# Side-chain swaps in a nanobody against phosphocarrier protein HPr

Target, HPr (Terrabacteria group): MPEARVILKNPSGLHARPAAVFVQAANGFTADIILQRDGKEANGKSILAVMGLGAKCGTELVIRAEGEDADQALVTLVELVQAGLGEAS

Starting nanobody, numbered sequentially: QVQLQESGGGLVQAGGSLRLSCAASGYTSNIKARAWYRQAPGKEREFVAAITRLGVTIYADSVKGRFTISRDNAKNTVYLQMNSLKPEDTAVYYCAARSSLTQPKFAYWGQGTQVTVSS

This is the structural model for those sequences.
């Protein structure tokens, strides 16, 4: 399962609107998307699961993807996180 | 408007190494991510590695630990260092580029370079 490591840089991390931005983008892909933080896992397509990670600004996430479009999903989601998930900082 | 040119392919024995290059030219200011894909005869093209604009690398499981993607921004060139090559790595290797976060696919492709790994 391909994976990428990326650091959250937006002030809210994976809460509220930034979490929704991530989940909406993830749902555009057919691949399974798994987020990991310090051994906790979340379905990247579930807003409740993603917010439940408690990931804050500065947290390192591991994004894993499996499926036909996993490569596209990983590149897209990494770039979205690096761009701040739609939140100015 | 972006042209990609691979080089560095060839014939190598199993256990050997090759370094592929992909030079980008044309309107390169909008390139966001670069990648390598490969296609063996009779198989679907498969992802090998990618590097994002800010330097995060992504590898297919089959090459992780053996291949390294890198870049030289001054030359608009990405590299694929391939170590511990296996016959299963035999394929045409393509470089690819994305120009926008809103694009779901790599839009620009090179012509490909043949890599052949003999046992």

All structures and outcomes here come from computation, not experiment.

## Arg34Met + Arg98Ala

In the starting nanobody, the first template, CDR3 Arg98 rests against target Val75 and hydrogen-bonds to Thr76, while CDR1 Arg34 has no stable contact. On a quick pass, the pair seems to hurt predicted binding. Neither new residue engages HPr, and binder Thr52 trades target Val78 and Gln82 for a hydrogen bond to Glu79. The lost contacts may explain the decline.

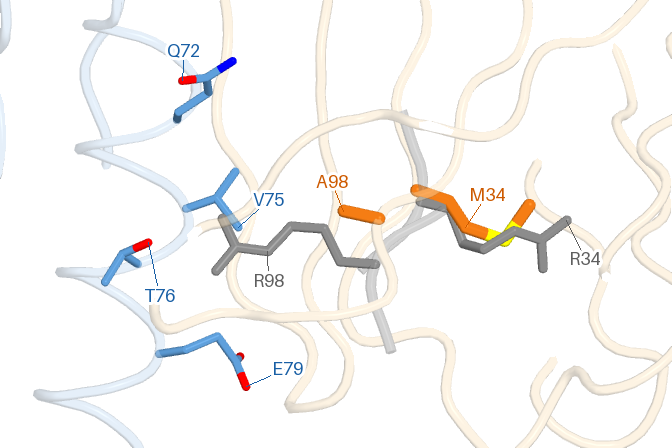
Arg98Ala + Arg34Met, with old side chains gray, new ones orange and target residues, including Val75 and Thr76, blue. Dashes in these pictures mark polar contacts in a single prediction; the text counts only contacts that most of the models share.

## Thr52Tyr + Ile58Trp

In CDR2, Thr52 meets target Val78, Glu79 and Gln82, and Ile58 covers target Ala4, Leu74 and Val75. This variant is predicted to bind far worse. No reliable complex emerges, possibly because the aromatic rings overfill a closely fitted surface.

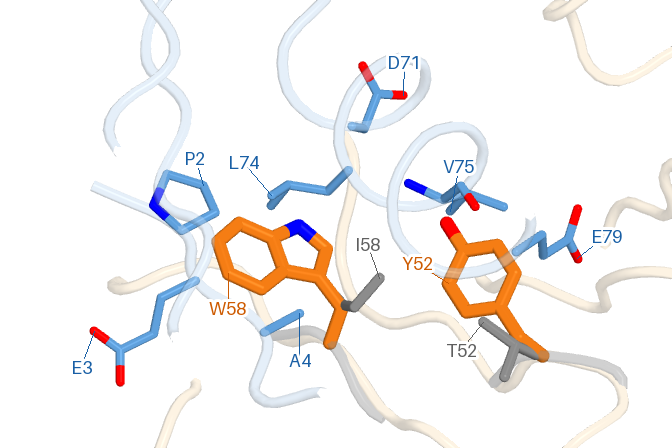
Thr52Tyr + Ile58Trp laid onto the template's pose, near target Ala4, Leu74, Val75 and Glu79.

## Ala33Asn + Phe106Asn

CDR1 Ala33 grazes target Val75 and Glu79, and CDR3 Phe106 grazes target Gln72 and Val75. Consider asparagine at both, which greatly worsens modelled binding. The binder's placement becomes uncertain; polar amides may be poor cover for the target's valine.

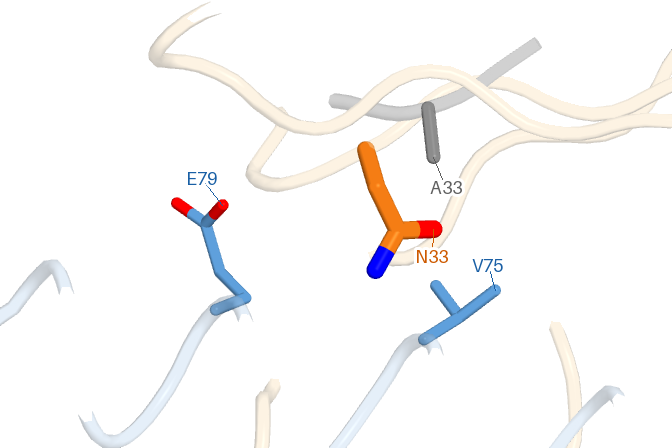
Ala33Asn beside target Val75 and Glu79.

## Ile58Val + Arg98Glu + Leu101Tyr + Pro104Glu

Binder Ile58 and Arg98 both contact target Val75. In CDR3, Pro104 skims target Gln72 and Leu101 has no stable partner. Together, the swaps seem to hurt predicted binding severely. No dependable pose remains, though repulsion between the added glutamates and the acidic target helix is plausible.

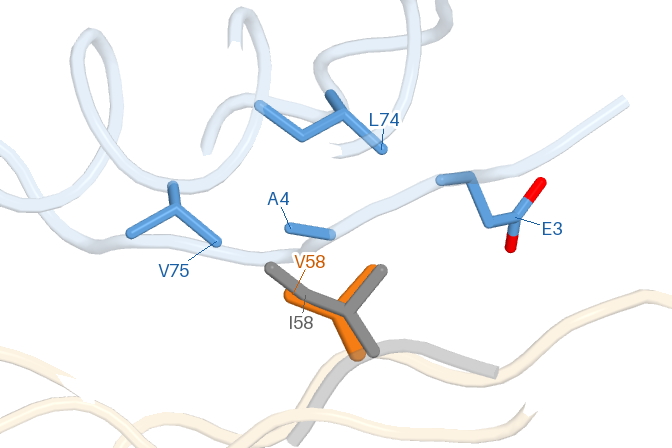
Ile58Val beside target Ala4, Leu74 and Val75.

## Ala50Ser + Leu54Tyr

In CDR2, Ala50 just reaches target Val75 and Leu54 leans on target Gln82. The variant is expected to bind much worse. It cannot be placed reliably, and either polarity at position 50 or bulk at 54 could be responsible.

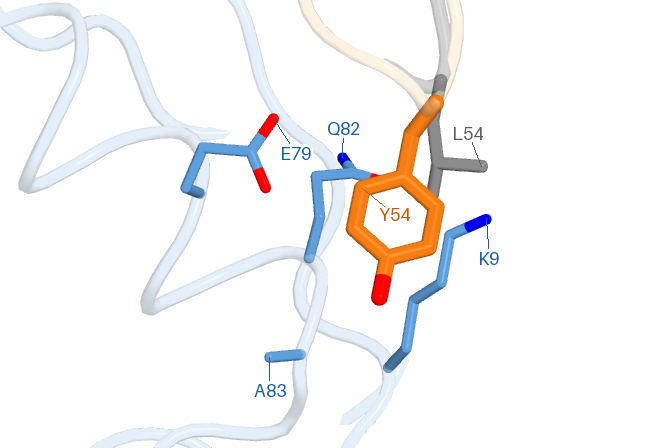
Leu54Tyr near target Glu79 and Gln82.

## Arg98Asn + Lys105Gly

In CDR3, Arg98 contacts target Val75 and Thr76, and Lys105 brushes target Gln72. Consider this pair of swaps, which improves predicted binding and becomes the template. Asn98 only grazes target Val75 and Glu79, and Gly105 has no stable contact, but binder Lys32 gains packing and a salt bridge with target Glu79. Shorter CDR3 side chains may let that charge pair form.

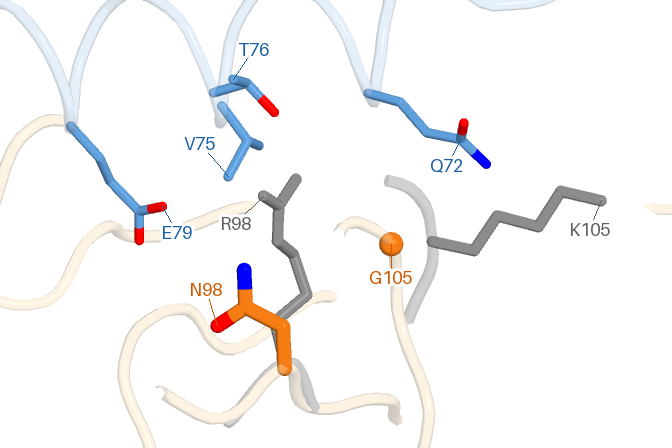
Arg98Asn + Lys105Gly near target Gln72, Val75, Thr76 and Glu79.

## Leu54Tyr + Ile58Val

Binder Leu54 lies against target Gln82, and binder Ile58 against the hydrophobic patch of target Ala4, Leu74 and Val75. The swaps appear to hurt computed binding badly, leaving the pose unresolved. Valine may underfill the patch, or tyrosine may crowd its site.

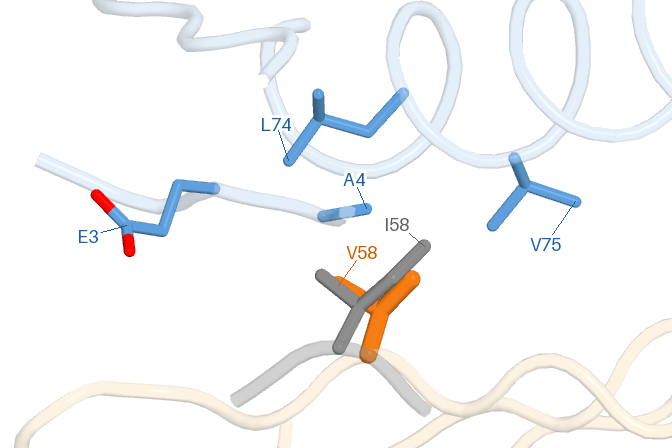
Ile58Val facing target Ala4, Leu74 and Val75.

## Ala33Asp + Val56Ile + Tyr59Phe + Phe106Gly

In CDR2, Val56 sits on target Val78 and Tyr59 skims target Pro2; binder Ala33 and Phe106 lightly touch target Val75. This variant is predicted to bind far worse. Without a trustworthy pose the cause is unclear, although Asp33 could repel nearby target Glu79.

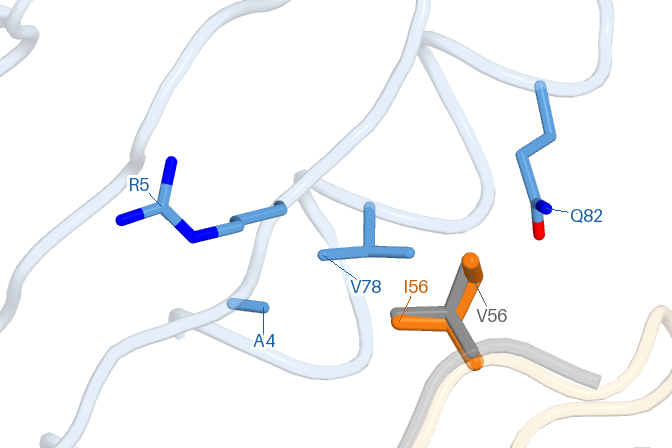
Val56Ile near target Val78 and Gln82.

## Ala50Trp + Leu54Asn

Binder Ala50 borders target Val75, and binder Leu54 contacts target Gln82. Consider tryptophan and asparagine here, which sharply worsen modelled binding. No convincing complex forms, perhaps because position 50 lacks room for an indole ring.

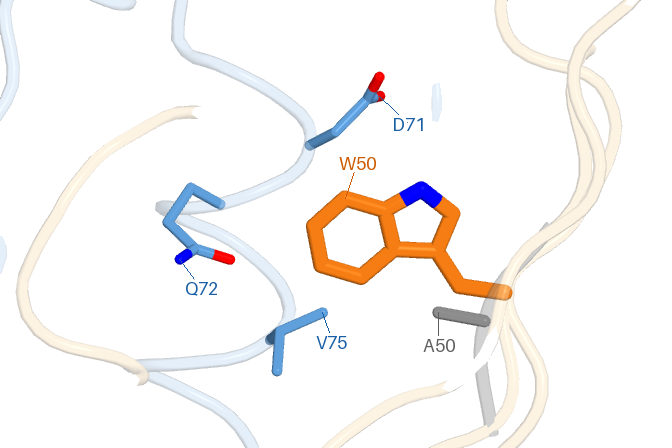
Ala50Trp near target Asp71, Gln72 and Val75.

## Tyr59Lys + Asn98Leu

Binder Tyr59 grazes target Pro2, and binder Asn98 grazes target Val75 and Glu79. On a quick pass, the pair seems to hurt predicted binding. Lys59 has no stable partner, and Leu98 only brushes target Val75 and Thr76. Target Glu79 switches its salt bridge from binder Lys32 to Arg53 and loses packing with binder Thr52, apparently an unfavorable exchange.

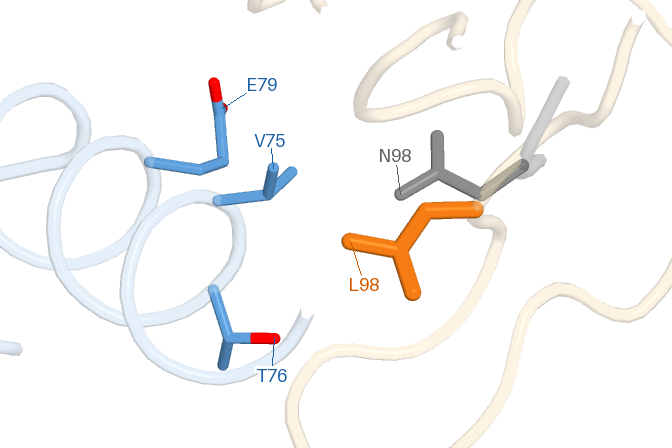
Asn98Leu beside target Val75, Thr76 and Glu79.

## Lys32Tyr + Ala50Val

CDR1 Lys32 pairs with target Glu79, while binder Ala50 lies at the edge of target Val75. The variant is expected to bind much worse. Its pose is uncertain, but tyrosine cannot keep the salt bridge, and branched valine may crowd the helix.

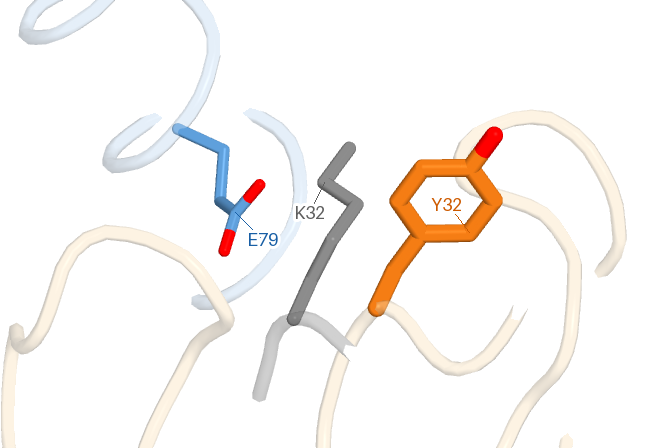
Lys32Tyr beside target Glu79.

## Ala50Gly + Ile58Asn

Binder Ile58 covers the target's hydrophobic patch, which binder Ala50 borders. Consider glycine and asparagine in these swaps, which greatly worsen predicted binding. No clear pose results, probably because nonpolar surface is withdrawn from around target Val75.

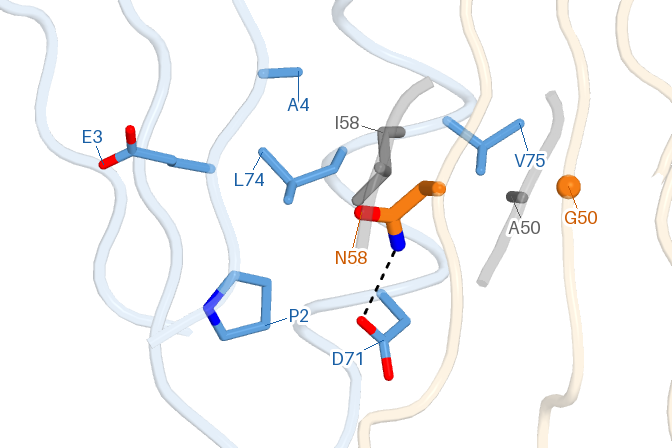
Ala50Gly + Ile58Asn near target Ala4, Asp71, Leu74 and Val75.

## Ala33Ser + Arg34Met + Ser100Arg + Ala107Pro

Binder Ala33 lightly touches target Val75 and Glu79; CDR1 Arg34 and CDR3 Ser100 and Ala107 have no stable contacts. The set seems to help predicted binding and becomes the template. Ser33 hydrogen-bonds to target Glu79, including through the backbone, while binder Lys32 releases that residue. Binder Leu101 and Pro104 now rest on target Glu79 and Phe29, respectively. The serine hydroxyl plausibly contributes, but the other swaps, though still without stable contacts, may reshape the loops.

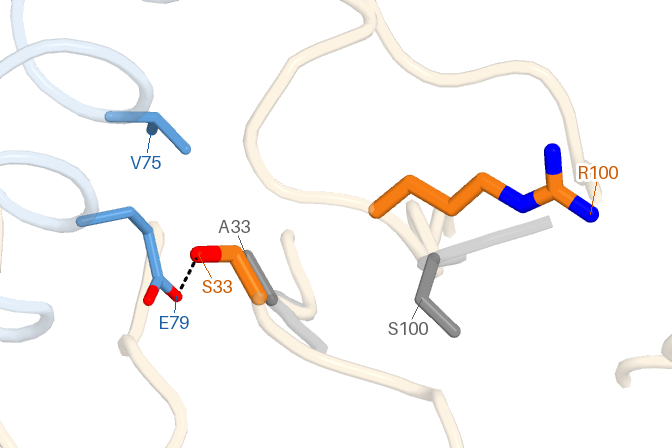
Ala33Ser + Ser100Arg with target Val75 and Glu79.

## Ala50Leu + Ile58Leu

Binder Ala50 and Ile58 both face target Val75, the isoleucine more closely. This variant is predicted to bind far worse and has no reliable pose. Both sites remain nonpolar, suggesting that size and shape also matter.

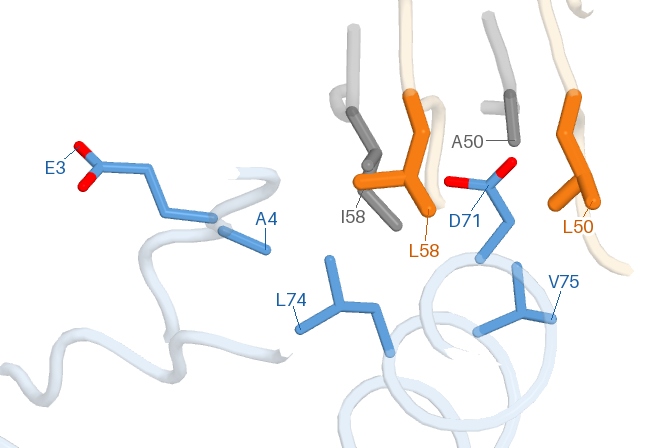
Ala50Leu + Ile58Leu near target Ala4, Leu74 and Val75.

## Ser33Asn + Ile58Met

Binder Ser33 hydrogen-bonds to target Glu79, and binder Ile58 fills the hydrophobic patch. Consider these replacements, which severely worsen computed binding. Met58 keeps the patch and adds target Val78, whereas Asn33 presses on target Val75 and Glu79 without hydrogen bonding. A backbone bond between binder Gly105 and target Gln72 also disappears. The lost polar contacts may outweigh the added packing.

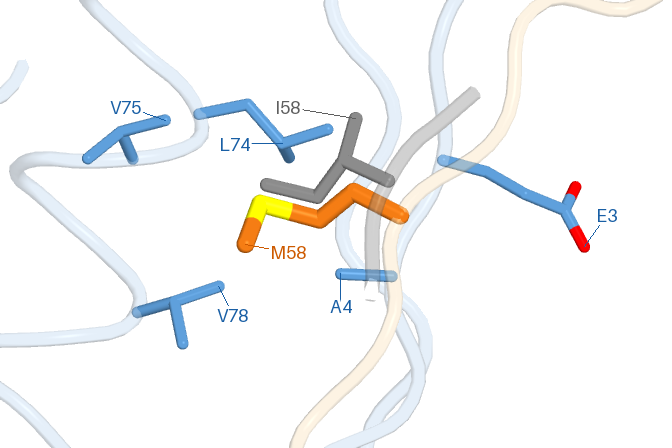
Ile58Met against target Ala4, Leu74, Val75 and Val78.

## Thr57Val + Phe106Asn

CDR2 Thr57 skims target Glu3 and Ala4, and in this template Phe106 lies firmly against target Gln72 and Val75. The pair seems to hurt predicted binding greatly. Val57 still grazes target Glu3, but Asn106 has no stable contact. Losing the aromatic cover is the likelier cause, even though binder Lys32 regains its salt bridge.

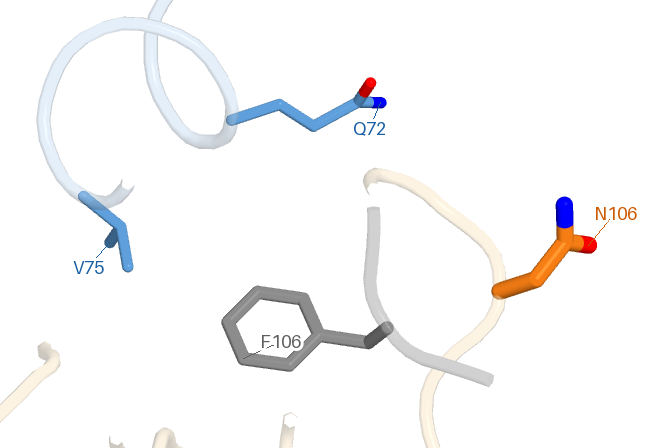
Phe106Asn beside target Gln72 and Val75.

## Lys32Arg + Leu54Gly

In the template, Lys32 only brushes target Glu79, and Leu54 rests on target Gln82. The variant is predicted to bind better, and both swaps are kept. Arg32 forms a salt bridge with target Glu79 and Gly54 makes a backbone hydrogen bond with target Gln82, although binder Ser33 loses its backbone bond. Arginine's reach and glycine's flexibility may both contribute.

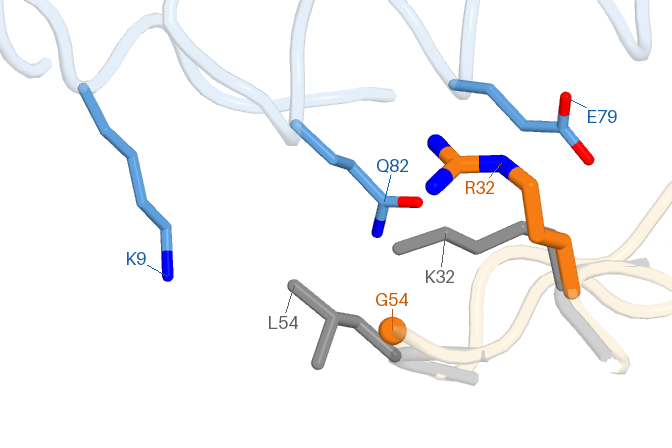
Lys32Arg + Leu54Gly near target Glu79 and Gln82.

## Lys32Arg + Ala33Ser + Arg34Met + Leu54Gly + Arg98Asn + Ser100Arg + Lys105Gly + Ala107Pro

The best design carries these eight swaps, has a confidently modelled interface and is predicted to bind far better than the start.

Final sequence: QVQLQESGGGLVQAGGSLRLSCAASGYTSNIRSMAWYRQAPGKEREFVAAITRGGVTIYADSVKGRFTISRDNAKNTVYLQMNSLKPEDTAVYYCAANSRLTQPGFPYWGQGTQVTVSS

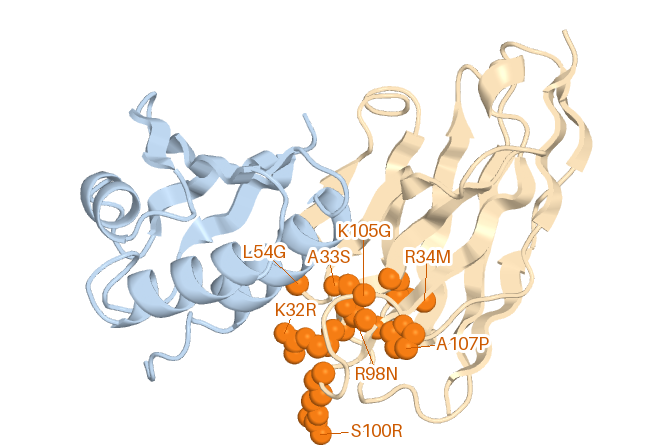
The final complex, with HPr pale blue, the nanobody pale orange and side chains that differ from the start as orange spheres.

The predictions favor a close nonpolar fit along the target helix: binder Ile58 on target Leu74, Val75 and neighboring Ala4, binder Val56 on target Val6 and Val78, and binder Phe106 on target Val75. Binder Pro104 extends this cover to target Phe29.

They also favor polar partners around that core. Target Glu79 takes a long cation at binder position 32 and a small hydroxyl at 33, while target Gln82 takes hydrogen bonds from binder Thr52 and Gly54. Framework Tyr37 and Phe47 meet target Asp71, and framework Asp61 and Lys64 meet target Met1 and Glu3, though no round varies them.

The predictions disfavor every variant that replaces binder Ala50, Ile58 or Phe106, adds aromatic bulk to CDR2, or brings acidic side chains near the helix. Because every round combines swaps, these preferences for single positions remain inferences.